Changing a minibinder against a fission yeast EH domain

The starting design was a 63-residue minibinder that laid two helices against the EH domain of C800.10c, an uncharacterized calcium-binding protein from Schizosaccharomyces pombe.

Target sequence: EMTRYQQMFTTVCPTDGLMDGDRASSIFGRAPLSTEILARVWNLVDTHKRGALDIREFNTGMHIINLLLNGSLKSPPVSISPSFIASAAST

Starting design: SEENLLEFLESLLELVEEIKRNGSGEESEEMFNYIKSIVKAIEERYPLSDEIKEVIREIKELL

The two are predicted to dock like this:
């Protein structure tokens, strides 16, 4: 049976506990960043290539956008390394 | 553009409202913290129209 947080995420993201790719890309695509940067962010987080993001992939994208908007990053990384992912998830 | 910025903030507001309506948890709090930081970065780096200020206020009220 689904846990409480899985039920909540499923309601926001009705496709198998994943955020629909159209919604995720619409949110990222409206960020005040260049389309080239946003396309790179999308390609970095869409690791499963299935047109949807799980909550970890979505939060990673939000983390990168936050760093770009606040000036901590000048551009998205070329790839998400395990060390970068560990930094994004915890210190 | 200003219109894209407004639409971005409105999409964040809708997301926050949906999560609050359905009950928040630990993973949604992480998402809210990113939203707070993004809004702060926008306030510090972009000119804010009255419409944008209103949407930001609404987001902050929910968070």
């Amino acid at each position: 049976e689904m846990t409480r947080y899985q039920q909540m995420f499923t309601t926001v993201c009705p496709t198998d506990g994943l955020m629909d790719g159209d919604r995720a890309s619409s949110i990222f695509g409206r960020a005040p960043l260049s389309t080239e940067i946003l396309a790179r962010v999308w390609n970095l987080v869409d690791t499963h290539k299935r047109g949807a993001l799980d909550i970890r992939e979505f939060n990673t994208g939000m983390h990168i956008i936050n760093l770009l908007l606040n000036g901590s990053l000048k551009s998205p990384p070329v790839s998400i390394s395990p060390s970068f992912i560990a930094s994004a998830a915890s210190t | 553009s200003e219109e894209n910025l407004l639409e971005f903030l409105e999409s964040l507001l809708e997301l926050v409202e949906e999560i609050k309506r359905n009950g928040s948890g630990e993973e949604s709090e992480e998402m809210f913290n990113y939203i707070k930081s993004i809004v702060k970065a926008i306030e510090e780096r972009y000119p804010l129209s009255d419409e944008i200020k209103e949407v930001i206020r609404e987001i902050k009220e929910l968070l």

On the binder's first helix, Phe8 nestled among target Ile27, Arg30, Ala31 and Pro32, and Leu15 rested on target Phe58. Binder Glu7 and Glu18 formed salt bridges with target Arg30 and Arg23, respectively. On the binder's second helix, Met31, Tyr34, Ile38 and Ala41 followed the target surface from Ile55 to Asn70. Binder Arg45 and the loop residue Tyr46 hydrogen-bonded to the target backbone at Leu69 and Pro32, respectively. All structures and binding outcomes here are computational predictions, and none was observed experimentally.

Each step made one or more changes to the parent sequence, meaning the best binder design up to that point.

1. With p.Ser37Asn + p.Tyr46Trp, predicted binding was essentially unchanged. On the binder's second helix, Asn37 brushed target Asn66, as serine had, and also reached target Thr91. Binder Trp46 still lay against target Pro32 but, lacking the tyrosine hydroxyl, lost the backbone hydrogen bond. The pair could have been individually neutral or could have offset each other. Neither was kept.

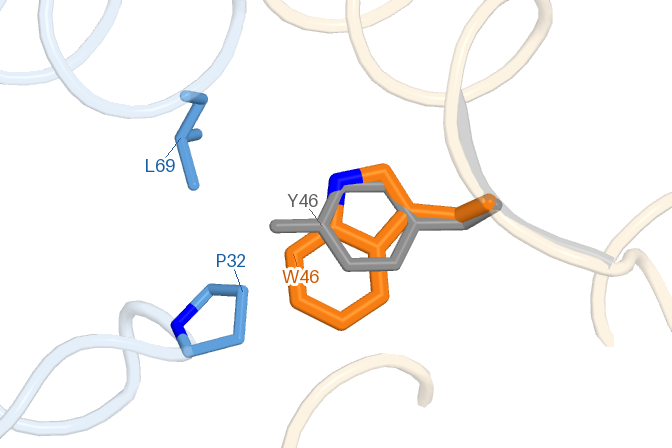
The p.Tyr46Trp change beside target Pro32 and Leu69, with the old binder laid onto the new pose, the old side chain gray, the new one orange and target residues blue. Only one of the repeated predictions is pictured each time, with dashes for its possible hydrogen bonds; the discussion ignores those that don't recur across predictions.

2. The pair p.Ile19Val + p.Ser24Glu slightly improved predicted binding. On the binder's first helix, Ile19 had only grazed target Met8 and Val12, whereas the smaller valine settled against target Pro14. In the binder's loop, Ser24 had been near target Met8, and glutamate found no lasting partner. Binder Leu15 also gained contact with target Met19. A better nonpolar fit may have helped, although neither change was tested alone. Both entered the parent sequence.

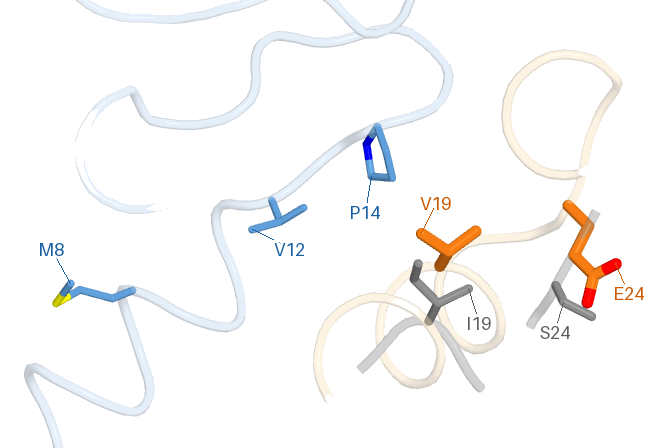
The p.Ile19Val + p.Ser24Glu changes with target Met8, Val12 and Pro14.

3. Predicted binding was slightly improved by p.Ser11Asp + p.Phe32Leu + p.Asn33Arg + p.Tyr34Asn. Binder Ser11 had scarcely reached target Ile27; aspartate sat against it and formed a salt bridge with target Arg30, a natural partner for an acid. Binder Tyr34 had covered target Asn59, Met62 and His63, while asparagine kept the Met62 contact and hydrogen-bonded to the Asn59 backbone. Binder positions 32 and 33 had no stable target contact before or after. The new polar interactions offered a plausible explanation, but the credit belonged to the group, which was carried forward whole.

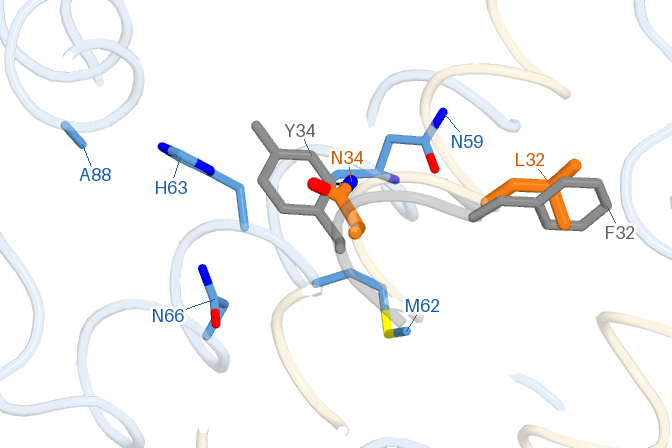
The p.Phe32Leu + p.Tyr34Asn changes with target Asn59, Met62, His63, Asn66 and Ala88.

4. The combination p.Glu18Ala + p.Lys40Asp + p.Arg45Lys + p.Tyr46Arg slightly reduced predicted binding. Alanine at binder position 18 traded the salt bridge to target Arg23 for contact with target Val12 and Cys13. Binder Arg46 only skimmed target Pro32, giving up tyrosine's hydrogen bond and its fit against target Pro32 and Leu69. Binder Lys45 preserved the bond to the target Leu69 backbone, and position 40 stayed out of the interface. The losses at 18 and 46 were both reasonable suspects. The parent sequence was retained.

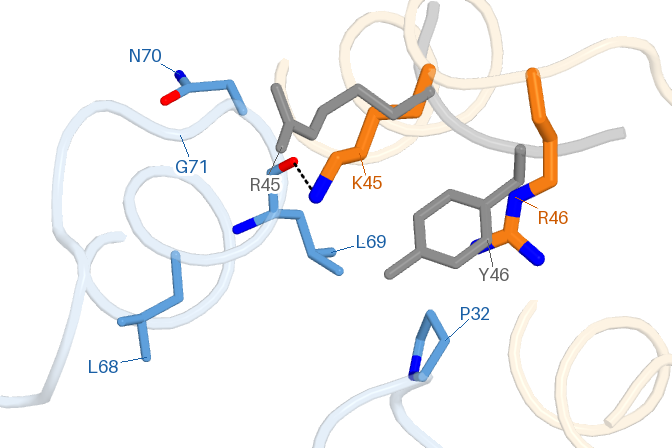
The p.Arg45Lys + p.Tyr46Arg changes with target Pro32 and Leu68 through Gly71.

5. Applied to the updated parent sequence, p.Ser37Asn + p.Tyr46Trp left predicted binding about the same. Binder Asn37 again lay at the fringe of target Asn66 and Thr91. Binder Trp46 kept tyrosine's contacts with target Pro32 and Leu69 but not its hydrogen bond, so the larger ring brought no new partner. The pair was set aside.

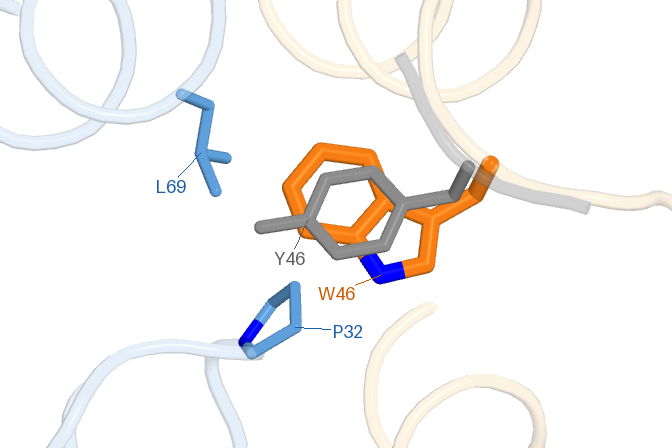
The p.Tyr46Trp change next to target Pro32 and Leu69.

6. After p.Leu12Gln + p.Glu17Arg, predicted binding was slightly improved. Both changes lay on the binder's first helix. Glutamine, like leucine, made only glancing contact with target Ile27 and Met62, and binder position 17 engaged no target residue consistently with either charge. Elsewhere, binder Tyr46 lost contact with target Leu69. These contacts did not explain the gain. Both changes were kept.

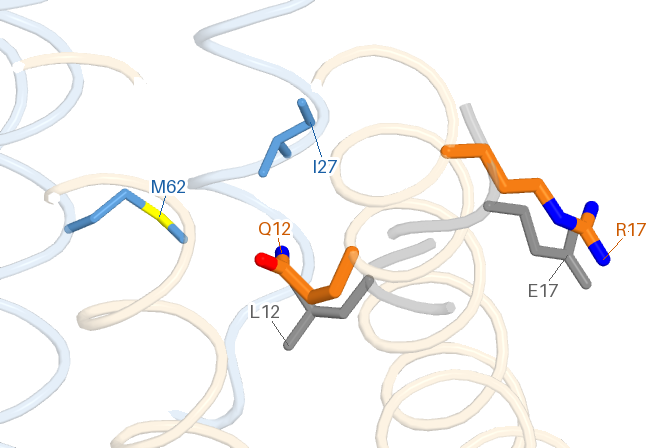
The p.Leu12Gln + p.Glu17Arg changes with target Ile27 and Met62.

7. Together, p.Gln12Leu + p.Glu18Ala + p.Glu27Val + p.Tyr46Phe slightly reduced predicted binding. The restored binder Leu12 remained peripheral. On the second helix, binder Val27 kept the contact with target Ile55 and the backbone hydrogen bond to target Asn59, and added contact with target Arg56. Binder Ala18 touched target Leu18 but could not pair with target Arg23. Binder Phe46 lay against target Pro32 and Leu69 with no hydroxyl to donate a hydrogen bond. The lost polar interactions may have outweighed the added contacts, and none of the changes was adopted.

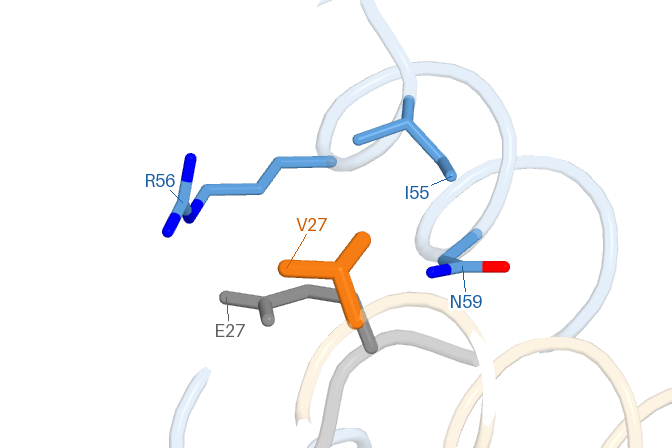
The p.Glu27Val change with target Ile55, Arg56 and Asn59.

8. Predicted binding was slightly reduced by p.Ser28Gly + p.Arg45Lys. Binder Ser28 had lightly touched target Thr15 and Ile55, and glycine retained only the latter. Binder Lys45 kept arginine's bond to the target Leu69 backbone and its contact with target Asn70, while also leaning on Leu69. Little was lost at the interface. Glycine's flexibility may have destabilized the second helix, but an effect of lysine could not be excluded. The parent sequence stood.

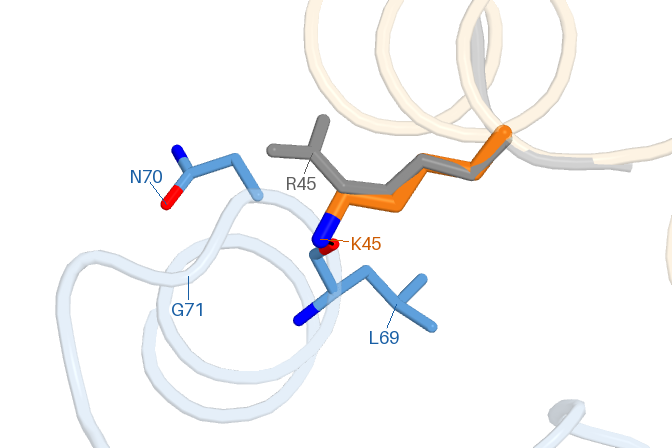
The p.Arg45Lys change with target Leu69, Asn70 and Gly71.

9. On its own, p.Ser37Asn improved predicted binding. Serine had grazed target Asn66, and the longer amide side chain grazed both Asn66 and target Thr91. An amide can donate and accept hydrogen bonds and may have suited this polar edge, but such faint contacts did not fully explain the gain. Because it was made alone, this change could be credited, and it joined the parent sequence.

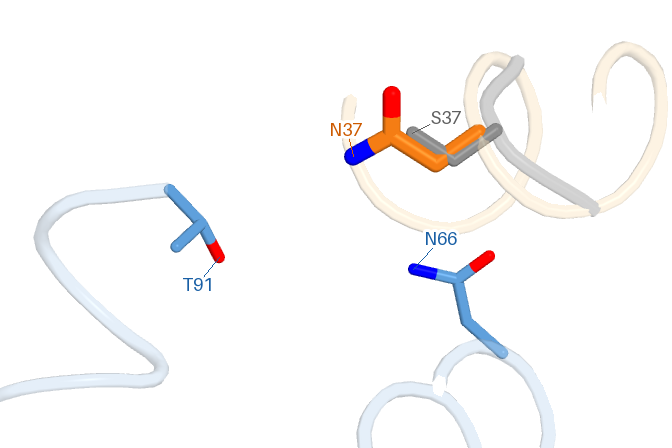
The p.Ser37Asn change with target Asn66 and Thr91.

10. With p.Tyr46Trp alone, predicted binding was effectively unchanged. Tryptophan kept contact with target Pro32 and added target Leu69, but the hydrogen bond to Pro32 disappeared, as did one from binder Arg45 to the target Asn70 backbone. Extra nonpolar contact perhaps balanced those losses. Why Asn37 had brought no gain alongside Trp46 in steps 1 and 5 remained unclear, though the parent sequences differed. Tyrosine stayed.

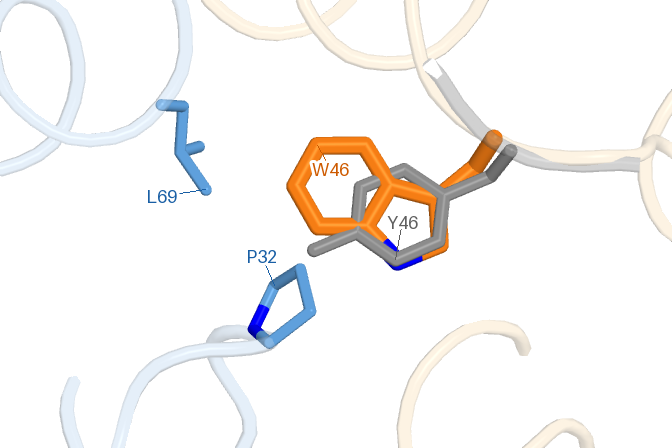
The p.Tyr46Trp change shown with target Pro32 and Leu69.

11. The change p.Asn34Leu made no appreciable difference to predicted binding. Leucine gave up the hydrogen bond to the target Asn59 backbone and spread across target Asn59, Met62 and His63, much as tyrosine once had. This patch seemed to accept either a small hydrogen-bonding side chain or a broader nonpolar one. The parent sequence kept asparagine.

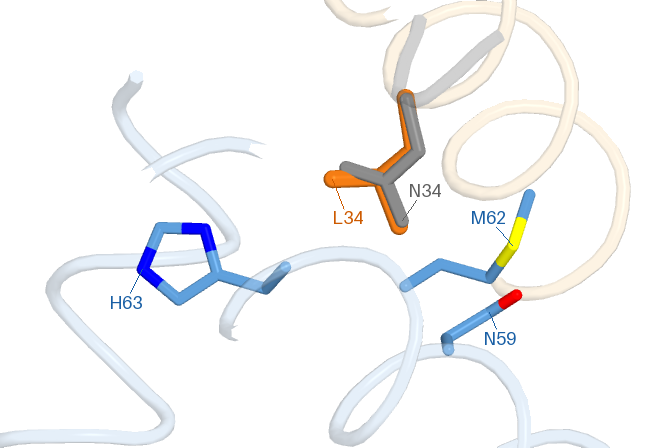
The p.Asn34Leu change with target Asn59, Met62 and His63.

12. Predicted binding was reduced by p.Glu18Ile. Isoleucine met target Phe9, Cys13 and Pro14, but the salt bridge from this position to target Arg23 was gone. Binder Asp11 picked up Arg23, while binder Leu15 lost target Ile27 and binder Arg45 lost its bond to target Asn70. The new hydrophobic contacts apparently could not replace the original charge pair. The change was discarded.

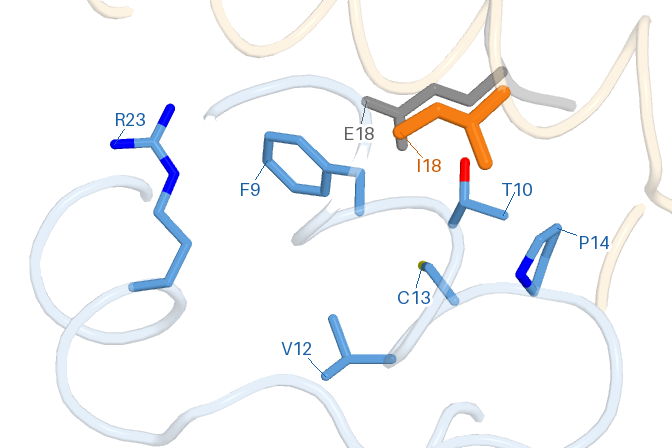
The p.Glu18Ile change with target Phe9, Cys13, Pro14 and Arg23 among the residues drawn.

13. Introducing p.Ala41Leu reduced predicted binding. Both side chains lay against target Leu69 and Asn70, so the added bulk found no new partner. Contacts formed elsewhere with target Arg4 and Thr11, but binder Leu5 and Leu15 lost target Pro32 and Ile27, respectively, and binder Arg45 lost its bond to target Asn70. Leucine probably crowded a close approach between helices and shifted the binder. Alanine was retained.

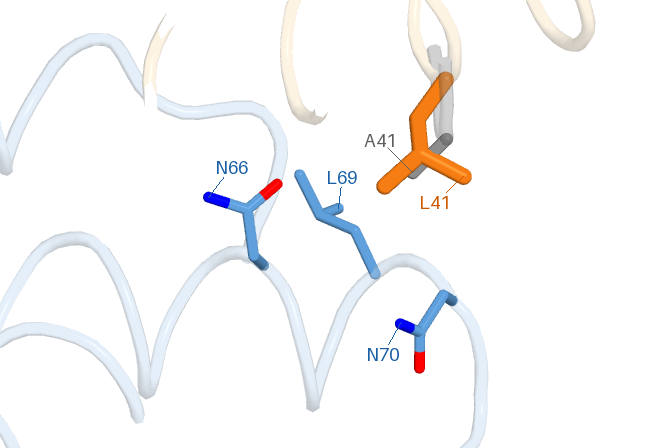
The p.Ala41Leu change with target Asn66, Leu69 and Asn70.

14. With p.Glu18Leu, predicted binding was reduced. Leucine only skirted target Val12, Pro14 and Thr15 and offered no charge to target Arg23. As in step 12, binder Asp11 paired with Arg23 and binder Leu15 left target Ile27. Both isolated replacements of binder Glu18, and both groups containing Ala18, had fared worse, suggesting that its salt bridge helped position the first helix. Glutamate stayed.

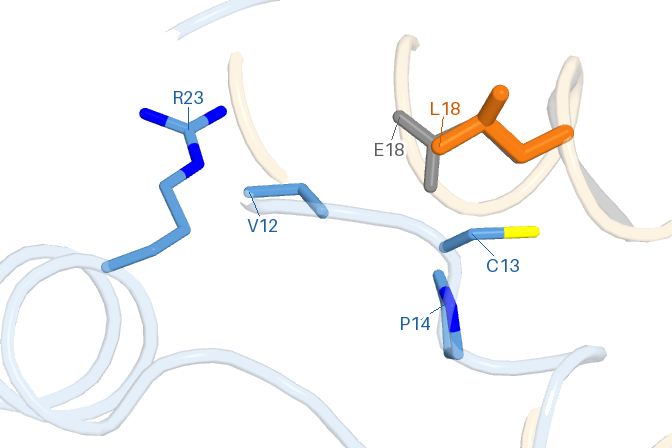
The p.Glu18Leu change with target Val12, Cys13, Pro14 and Arg23.

The best design was the one from step 9, with predicted binding greatly improved over the start and an interface modelled with moderate confidence. It carried p.Ser11Asp + p.Leu12Gln + p.Glu17Arg + p.Ile19Val + p.Ser24Glu + p.Phe32Leu + p.Asn33Arg + p.Tyr34Asn + p.Ser37Asn.

Final design: SEENLLEFLEDQLELVREVKRNGEGEESEEMLRNIKNIVKAIEERYPLSDEIKEVIREIKELL

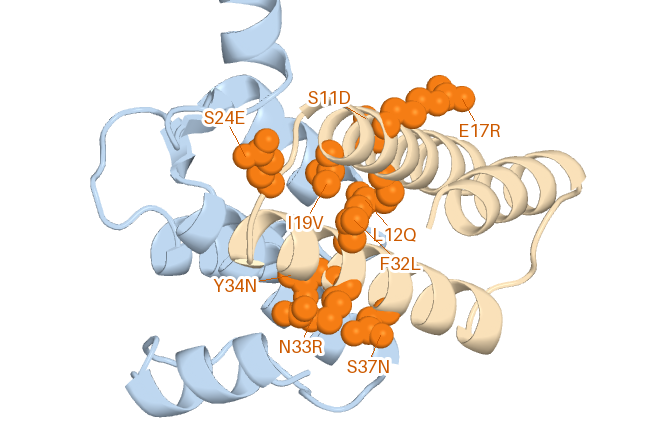
The whole final complex, with the target pale blue, the binder pale orange and side chains that differ from the start as orange spheres.

Against this target, the predictions favored a nonpolar center bordered by charged and polar contacts. Binder Leu5, Phe8, Leu15, Met31 and Ile38 covered target Ile27, Pro32, Ile55, Phe58 and Met62, although these binder positions were never varied. Acids suited the target's arginines, with binder Glu7 and Asp11 facing Arg30 and, best supported, binder Glu18 facing Arg23. On the binder's second helix, the predictions favored asparagine at 37 and a small residue at 41, and accepted asparagine or leucine at 34. Binder Arg45 and Tyr46 bonded to the target backbone, with tryptophan tolerated at 46. The clearest things to avoid were a hydrophobic residue at 18 and added bulk at 41, with weaker evidence, from combined changes only, against glycine at 28, lysine at 45 and arginine at 46.